# Mutations in a minibinder against prefoldin subunit 2

The target is prefoldin subunit 2 from Bacillariophyta.

Target sequence: MSSATSTTEEPKSQAEIISTYRQMTSDMQGMIQQLTKFEIELNEHRLVEETLTPLDPDRRAFRLVGGVLVERTVREVLPTVKDVRTNLEELVKSVKERLDVKQKETAAWKAKYNIKTQEEVDAVNRQ

Starting binder: SPSEEEDRRKAEEFLREYRFEPDVTLEAFEIDDGVLLYAFDASGRLIRRVRLRGMPERLRRLWGR

Predicted structure:
Amino acid sequence: MSSATSTTEEPKSQAEIISTYRQMTSDMQGMIQQLTKFEIELNEHRLVEETLTPLDPDRRAFRLVGGVLVERTVREVLPTVKDVRTNLEELVKSVKERLDVKQKETAAWKAKYNIKTQEEVDAVNRQ
Amino acid sequence: SPSEEEDRRKAEEFLREYRFEPDVTLEAFEIDDGVLLYAFDASGRLIRRVRLRGMPERLRRLWGR
Repeated sequence: MSSATSTTEEPKSQAEIISTYRQMTSDMQGMIQQLTKFEIELNEHRLVEETLTPLDPDRRAFRLVGGVLVERTVREVLPTVKDVRTNLEELVKSVKERLDVKQKETAAWKAKYNIKTQEEVDAVNRQ
Repeated sequence: SPSEEEDRRKAEEFLREYRFEPDVTLEAFEIDDGVLLYAFDASGRLIRRVRLRGMPERLRRLWGR
């Protein structure tokens, strides 16, 4: 009721500051896991592309969708594989960029409120 | 032979899992010393990659060989 003198401009409780920092760190862990999964997937697609690239373009490939068989050639399949690999490269790049932004935001928040991790506190106390 | 039995088991599991899934595309390639099986989801992302040493009867019939 009475917080009229100081709270409206920049009041953040220490609990809010630490909670925000923990959320930022949690978000970064999620992005790292996502990046790891996409990088594995990208590598698998690169291997498929490497396997198919030296094949005779007229070599037969068989596509099956919902039980319906469609005959293809390597020439017809390879561009689709390349498109997916390119899209995965863009996804990996996008996640890396978002992670970089989040890392900078988290570091700025930590510095703004002088947040110290336990590891950092422990290192100072060893002096 | 143990290799043919392993190929048959792998092919059967692959087909059982994906053959009639409406959003899954299977691609199969015959190569010099085996068969490559790929399953892709609706966005084109790889779900499963299987390498067989030979051509199991089930796949041969499916592809008209």

Every structure and binding outcome here is computed rather than measured.

## Mutant 1: F29Y

Would swapping the starting design for the F29Y mutant improve binding?

Prediction: No, a setback. The binder's Phe29, in its first strand, nestles among the target's Leu52, Ala61, Val74 and Val77. With tyrosine, the complex cannot be modelled with confidence. The added hydroxyl probably fits poorly in this nonpolar pocket, whose side chains offer it no hydrogen bond. Phe29 stays.

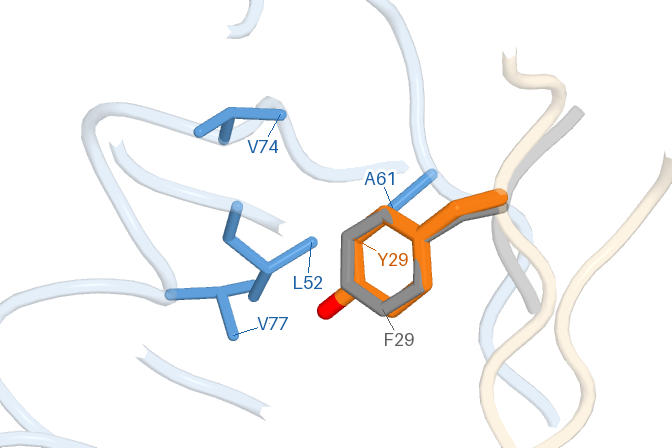
F29Y, with the old side chain in gray, the new one in orange, and target Leu52, Ala61, Val74 and Val77 in blue. Throughout, dashed lines are the polar contacts of just the one model drawn; the text counts only contacts that most of the models share.

## Mutant 2: Y38L

Is Y38L expected to enhance or reduce affinity?

Prediction: Neither. The binder's Tyr38, in the second strand, rests against target Val48, and leucine does the same, while binder Phe40 gains a contact with target Val81. An aliphatic side chain seems able to cover this spot on the target helix, but with no advantage, so Tyr38 is kept.

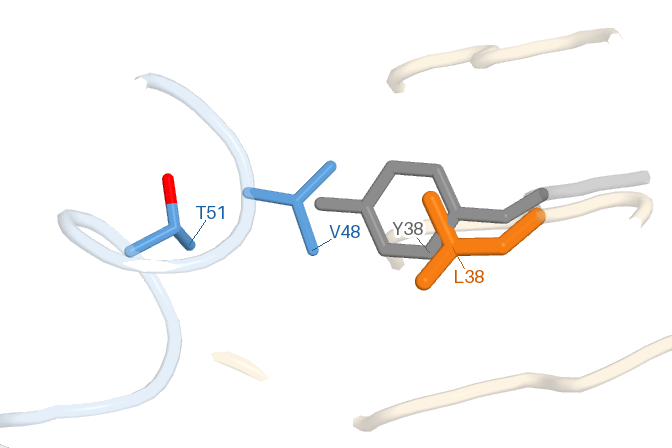
Y38L beside target Val48 and Thr51.

## Mutant 3: A28I

Were the binder to carry A28I, how would it fare against the starting design?

Prediction: Likely far better. Alanine and isoleucine at this first-strand position both form a backbone hydrogen bond with target Phe62, so that contact does not explain the gain. Beta-branched residues favor extended backbones, and isoleucine may steady the strand that pairs with the target. This mutant becomes the best design so far, and A28I is carried forward.

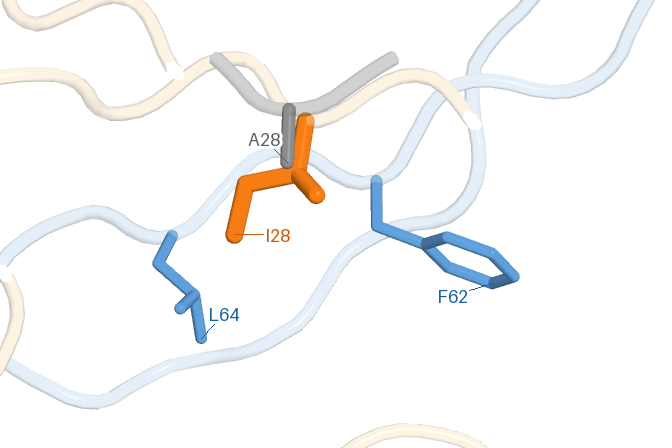
A28I beside target Phe62 and Leu64.

## Mutant 4: E27F

Does E27F make a better, worse or equivalent binder?

Prediction: A far worse binder. In the best design so far, Glu27 of the first strand lies against target Arg63 and Val77 and forms a salt bridge with that arginine. Phenylalanine touches both residues but cannot pair with the charge, which is the likely cost. An added contact between binder Arg19 and target Leu64 does not make up for it.

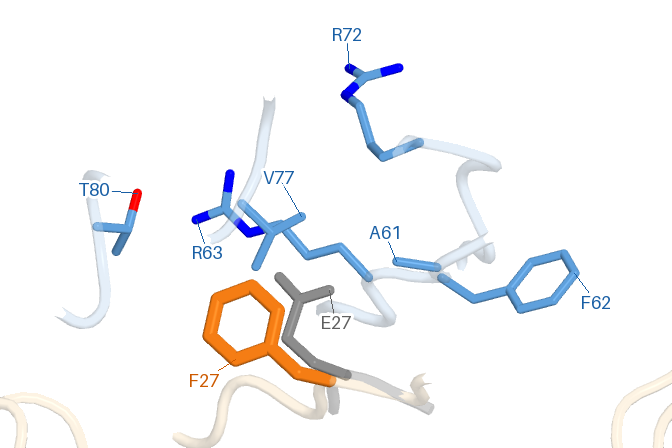
E27F with nearby target residues, including Arg63, Arg72 and Val77.

## Mutant 5: L46Q

Would replacing the best design so far with its L46Q mutant improve binding?

Prediction: No, a large setback. From a binder loop, Leu46 leans on the target's Glu44, His45 and Val48, and its backbone hydrogen-bonds to that histidine. The glutamine mutant has no reliable placement on the target. A polar amide is presumably a poor substitute for leucine's hydrophobic cover of this helix.

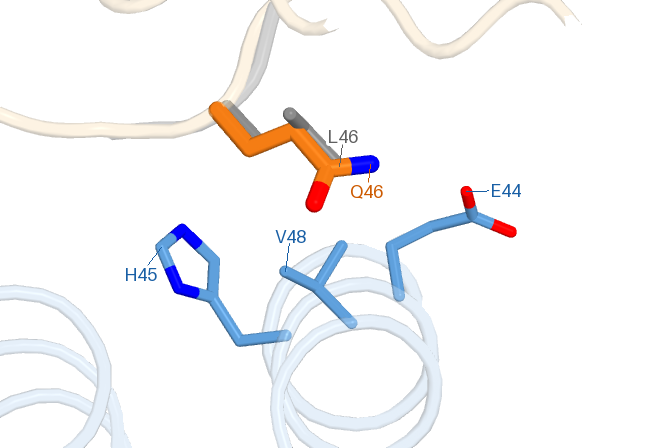
L46Q laid onto the earlier design's pose, with target Glu44, His45 and Val48.

## Mutant 6: F20V

Should F20V be expected to raise or lower affinity?

Prediction: It is expected to lower it. The binder's Phe20 reaches from a loop to target Gly67, whereas valine keeps no consistent contact, although binder Arg19 now meets target Leu64. Glycine leaves its backbone open for a flat ring to lie on, and valine is probably too short to get there.

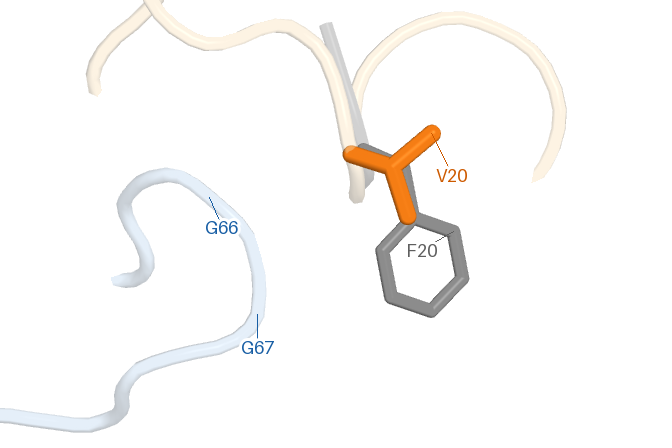
F20V beside target Gly66 and Gly67.

## Mutant 7: S43F

With S43F, how would the binder compare with the best design so far?

Prediction: Likely on par. Ser43, in a binder loop, only grazes target Val84, and phenylalanine does no more. A large hydrophobic group generally helps when it can be buried, and this position seems too peripheral for that. The mutation is not kept.

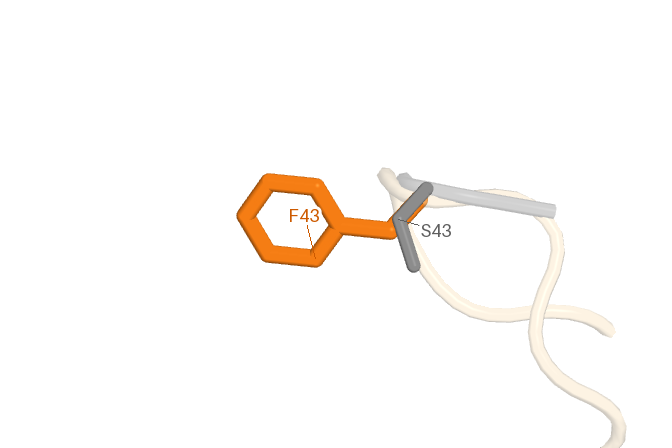
S43F, with no target residue near enough to be drawn.

## Mutant 8: I28G

How does I28G rate: better binder, worse binder or equivalent?

Prediction: A much worse binder. Glycine preserves the backbone hydrogen bond to target Phe62, but binder Glu27 loses touch with target Val77, and binder Leu46 with target Val48. Glycine's flexibility may loosen the strand and its surroundings, which would fit isoleucine's advantage over alanine as well.

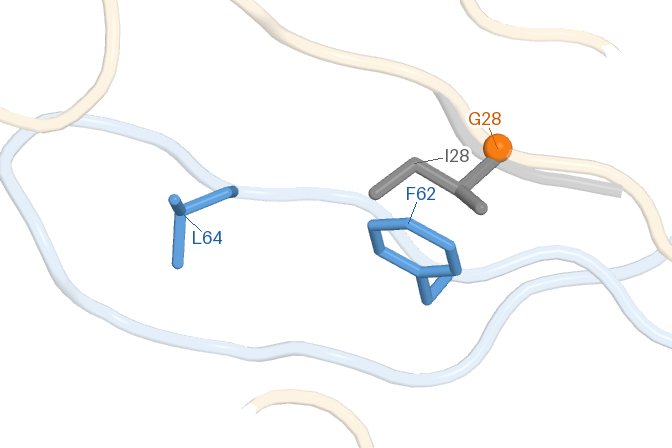
I28G beside target Phe62 and Leu64.

## Mutant 9: Y38F

Would the Y38F mutant be an improvement on the best design so far?

Prediction: No, a large step back. In the design carrying Ile28, binder Tyr38 reaches both Val48 and Leu52 of the target. Phenylalanine retains only Val48, and binder Leu36 parts from target Thr51, though binder Arg19 gains target Leu64. Poorer packing along the helix may be responsible. A strict need for the hydroxyl is doubtful, because leucine was tolerated here in the starting design.

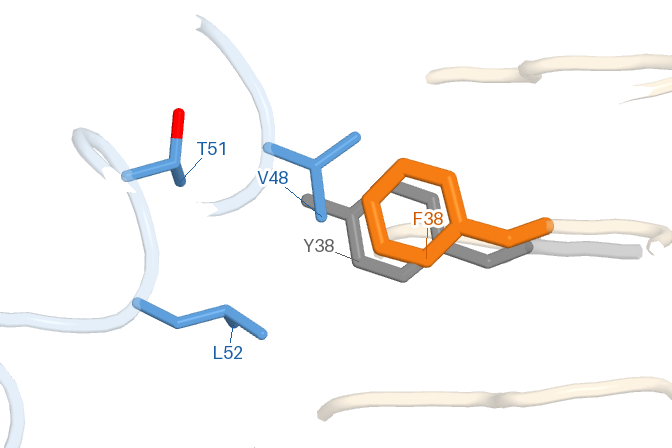
Y38F beside target Val48, Thr51 and Leu52.

## Mutant 10: L15S

Is L15S likely to be affinity-enhancing or affinity-reducing?

Prediction: It is expected to be strongly reducing. Leu15, in the binder's first helix, hardly brushes target Leu64, and the same holds for serine. The changes lie elsewhere: binder Arg19 and Phe20 lose their hold on target Gly67, and binder Glu27 loses its salt bridge to target Arg63. Binder Arg8 and Ala11 meet Gly67 instead, with Ala11 also touching Leu64. This rearrangement suggests that Leu15 helps hold the binder's own helix and loop in place.

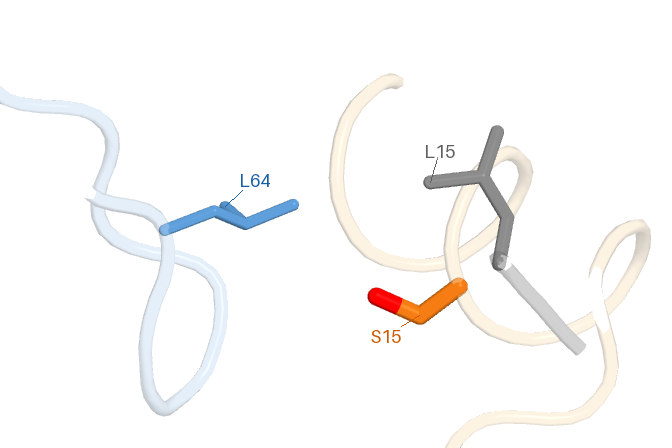
L15S beside target Leu64.

## Mutant 11: L46V

If the binder carried L46V, how would it fare relative to the best design so far?

Prediction: Likely worse. Valine keeps the backbone hydrogen bond to target His45 and still touches His45 and Val48, but it no longer reaches target Glu44. New contacts form, from binder Arg19 to target Leu64, binder Gly44 to target His45 and binder Arg49 to target Val48, without offsetting the change. Taken with L46Q, this suggests that the site needs leucine's length as well as its nonpolar character.

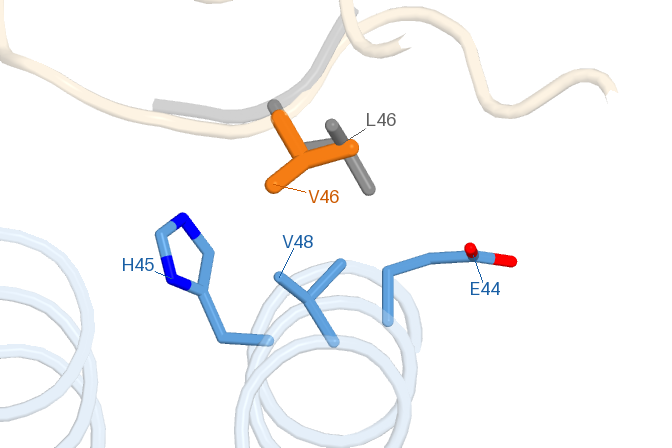
L46V beside target Glu44, His45 and Val48.

## Mutant 12: E27R

Is the E27R mutant a better binder, a worse one or an equivalent one?

Prediction: A far worse one. Binder Glu27 pairs with target Arg63 and touches target Val77, while the arginine mutant yields no trustworthy model of the complex. Repulsion from Arg63 and the target's nearby Arg72 is a reasonable inference. As with E27F, removing the acid appears costly.

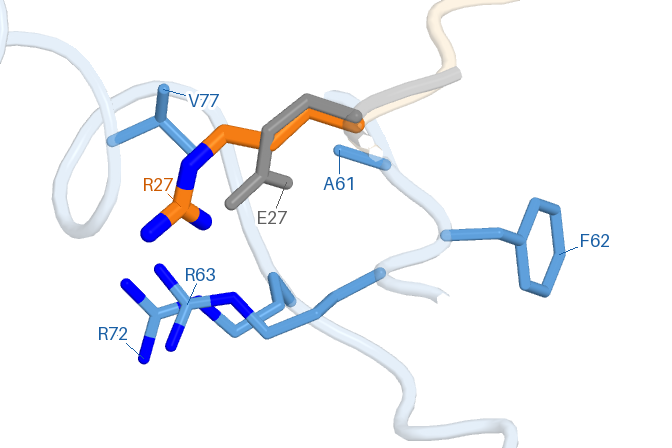
E27R laid onto the earlier design's pose, with target residues including Arg63, Arg72 and Val77.

## Mutant 13: L26F

Would adopting L26F improve the binder's hold on the target?

Prediction: No, a major setback. Leu26, in the binder's first strand, meets target Leu64 through both a backbone hydrogen bond and packing. Phenylalanine keeps both, yet binder Arg19 loses its backbone bond to target Gly67, and binder Leu46 comes away from target Val48. The bulkier ring may shift how the binder sits.

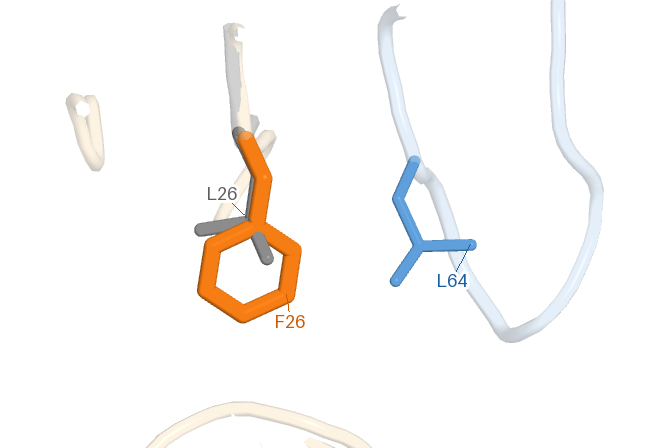
L26F beside target Leu64.

## Mutant 14: L26D

Is L26D expected to strengthen or weaken binding?

Prediction: It is expected to weaken it greatly. Where binder Leu26 sat against target Leu64, aspartate leaves the binding arrangement uncertain. It brings a charge to a hydrophobic contact and is also a poor strand former, and either could be the cause. Together with L26F, this points to a need for a nonpolar side chain of moderate size.

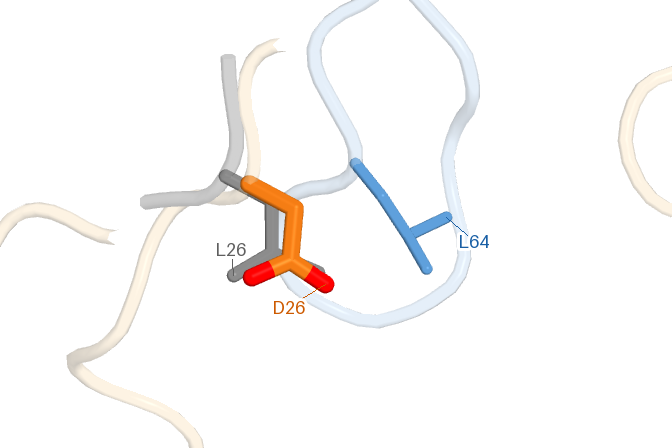
L26D beside target Leu64.

## Mutant 15: I28E

How would a binder bearing I28E fare next to the best design so far?

Prediction: Likely far worse. Binder Ile28 pairs through its backbone with target Phe62, and with glutamate no dependable complex emerges, so there are no new contacts to compare. Glutamate favors strands less than isoleucine does and would put a charge near the target's nonpolar Phe62 and Leu64. Both effects could disturb the pairing.

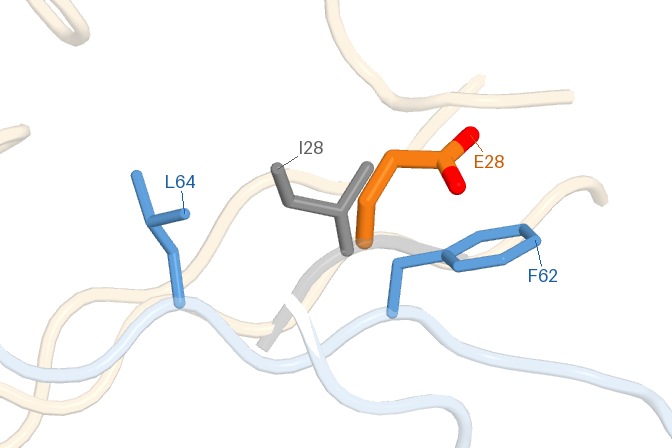
I28E beside target Phe62 and Leu64.

## Mutant 16: D23N

Does D23N leave the binder better, worse or equivalent?

Prediction: Equivalent. Neither aspartate nor asparagine at this binder loop position makes a lasting contact with the target. The two are similar in shape, and the lost charge apparently has no partner across the interface. Asp23 is retained.

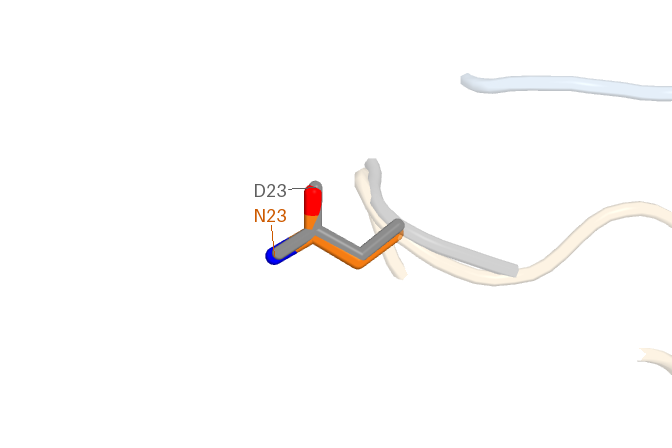
D23N, with no target residue near enough to be drawn.

## Mutant 17: R19E

Would exchanging the best design so far for its R19E mutant improve binding?

Prediction: Yes, an improvement. Arg19, in a binder loop, forms a backbone hydrogen bond with target Gly67. Glutamate keeps it and also settles against target Leu64, while binder Glu27 switches its salt bridge from target Arg63 to Arg72. The Leu64 contact is unlikely to be the whole explanation, since arginine made it in several poorer mutants. A more negative binder may suit the arginine-bearing target strands, though Glu19 forms no salt bridge with them itself. R19E joins A28I in the best design so far.

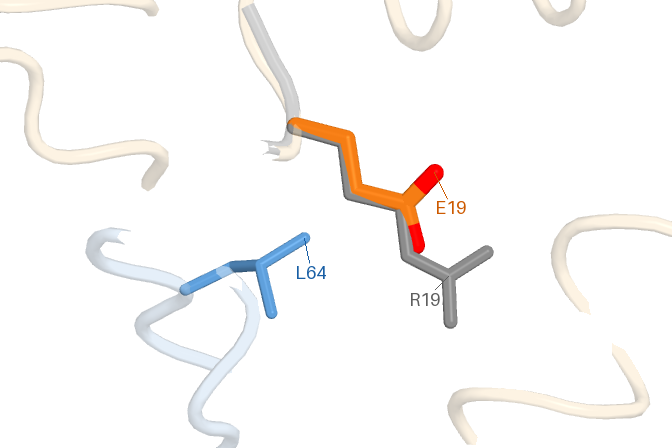
R19E beside target Leu64.

## Mutant 18: Y38R

Would Y38R be expected to enhance affinity or reduce it?

Prediction: It is expected to reduce it sharply. Binder Tyr38 covers target Val48 and Leu52. Arginine keeps Val48 and hydrogen-bonds to target His45, but gives up Leu52. Binder Glu27 also loses target Arg63, Arg72 and Val77, while binder Glu30 gains a salt bridge to target Arg60 and binder Ile31 meets target Thr51. A charge on this nonpolar patch seems to shift the interface at a cost that the new contacts do not repay. Tyr38 stays.

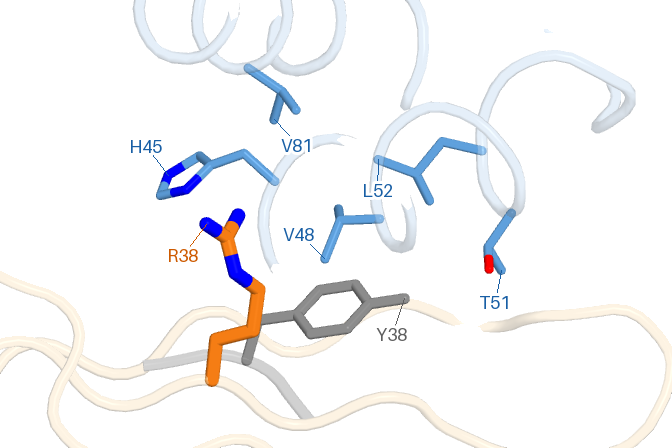
Y38R with nearby target residues, including His45, Val48 and Leu52.

## The best design overall: A28I and R19E

The best design carries A28I and R19E and is predicted to bind far better than the starting design, with a confidently modelled interface.

Final sequence: SPSEEEDRRKAEEFLREYEFEPDVTLEIFEIDDGVLLYAFDASGRLIRRVRLRGMPERLRRLWGR

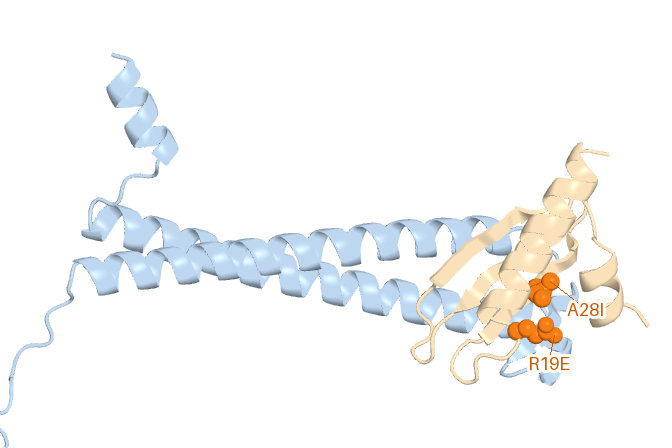
The whole final complex, with the target in pale blue, the binder in pale orange, and the side chains changed by R19E and A28I as orange spheres.

## What this target wants from a binder

The predictions favor a firm binder strand that pairs with the backbone of target Phe62 and Leu64. Along that strand, they prefer a medium-sized hydrophobe such as leucine at position 26, an acid at 27 facing target Arg63 and Arg72, and beta-branched isoleucine at 28. At 29 they prefer phenylalanine, in the pocket formed by target Leu52, Ala61, Val74 and Val77.

Against the target helix, they favor binder Tyr38 over target Val48 and Leu52, and binder Leu46 across target Glu44, His45 and Val48. Binder Arg45 and Arg49 add modelled salt bridges to target Glu41 and Glu44, although no mutant tests them. Near target Gly67, the binder does better with glutamate than arginine at 19 and with an aromatic ring at 20, probably supported by its own Leu15.

The predictions disfavor polar or charged replacements at the binder's hydrophobic positions, glycine at 28, extra bulk at 26, shorter side chains at 20 and 46, loss of the acid at 27, and phenylalanine or arginine at 38. The changes tried at the outlying loop positions 23 and 43 make little predicted difference.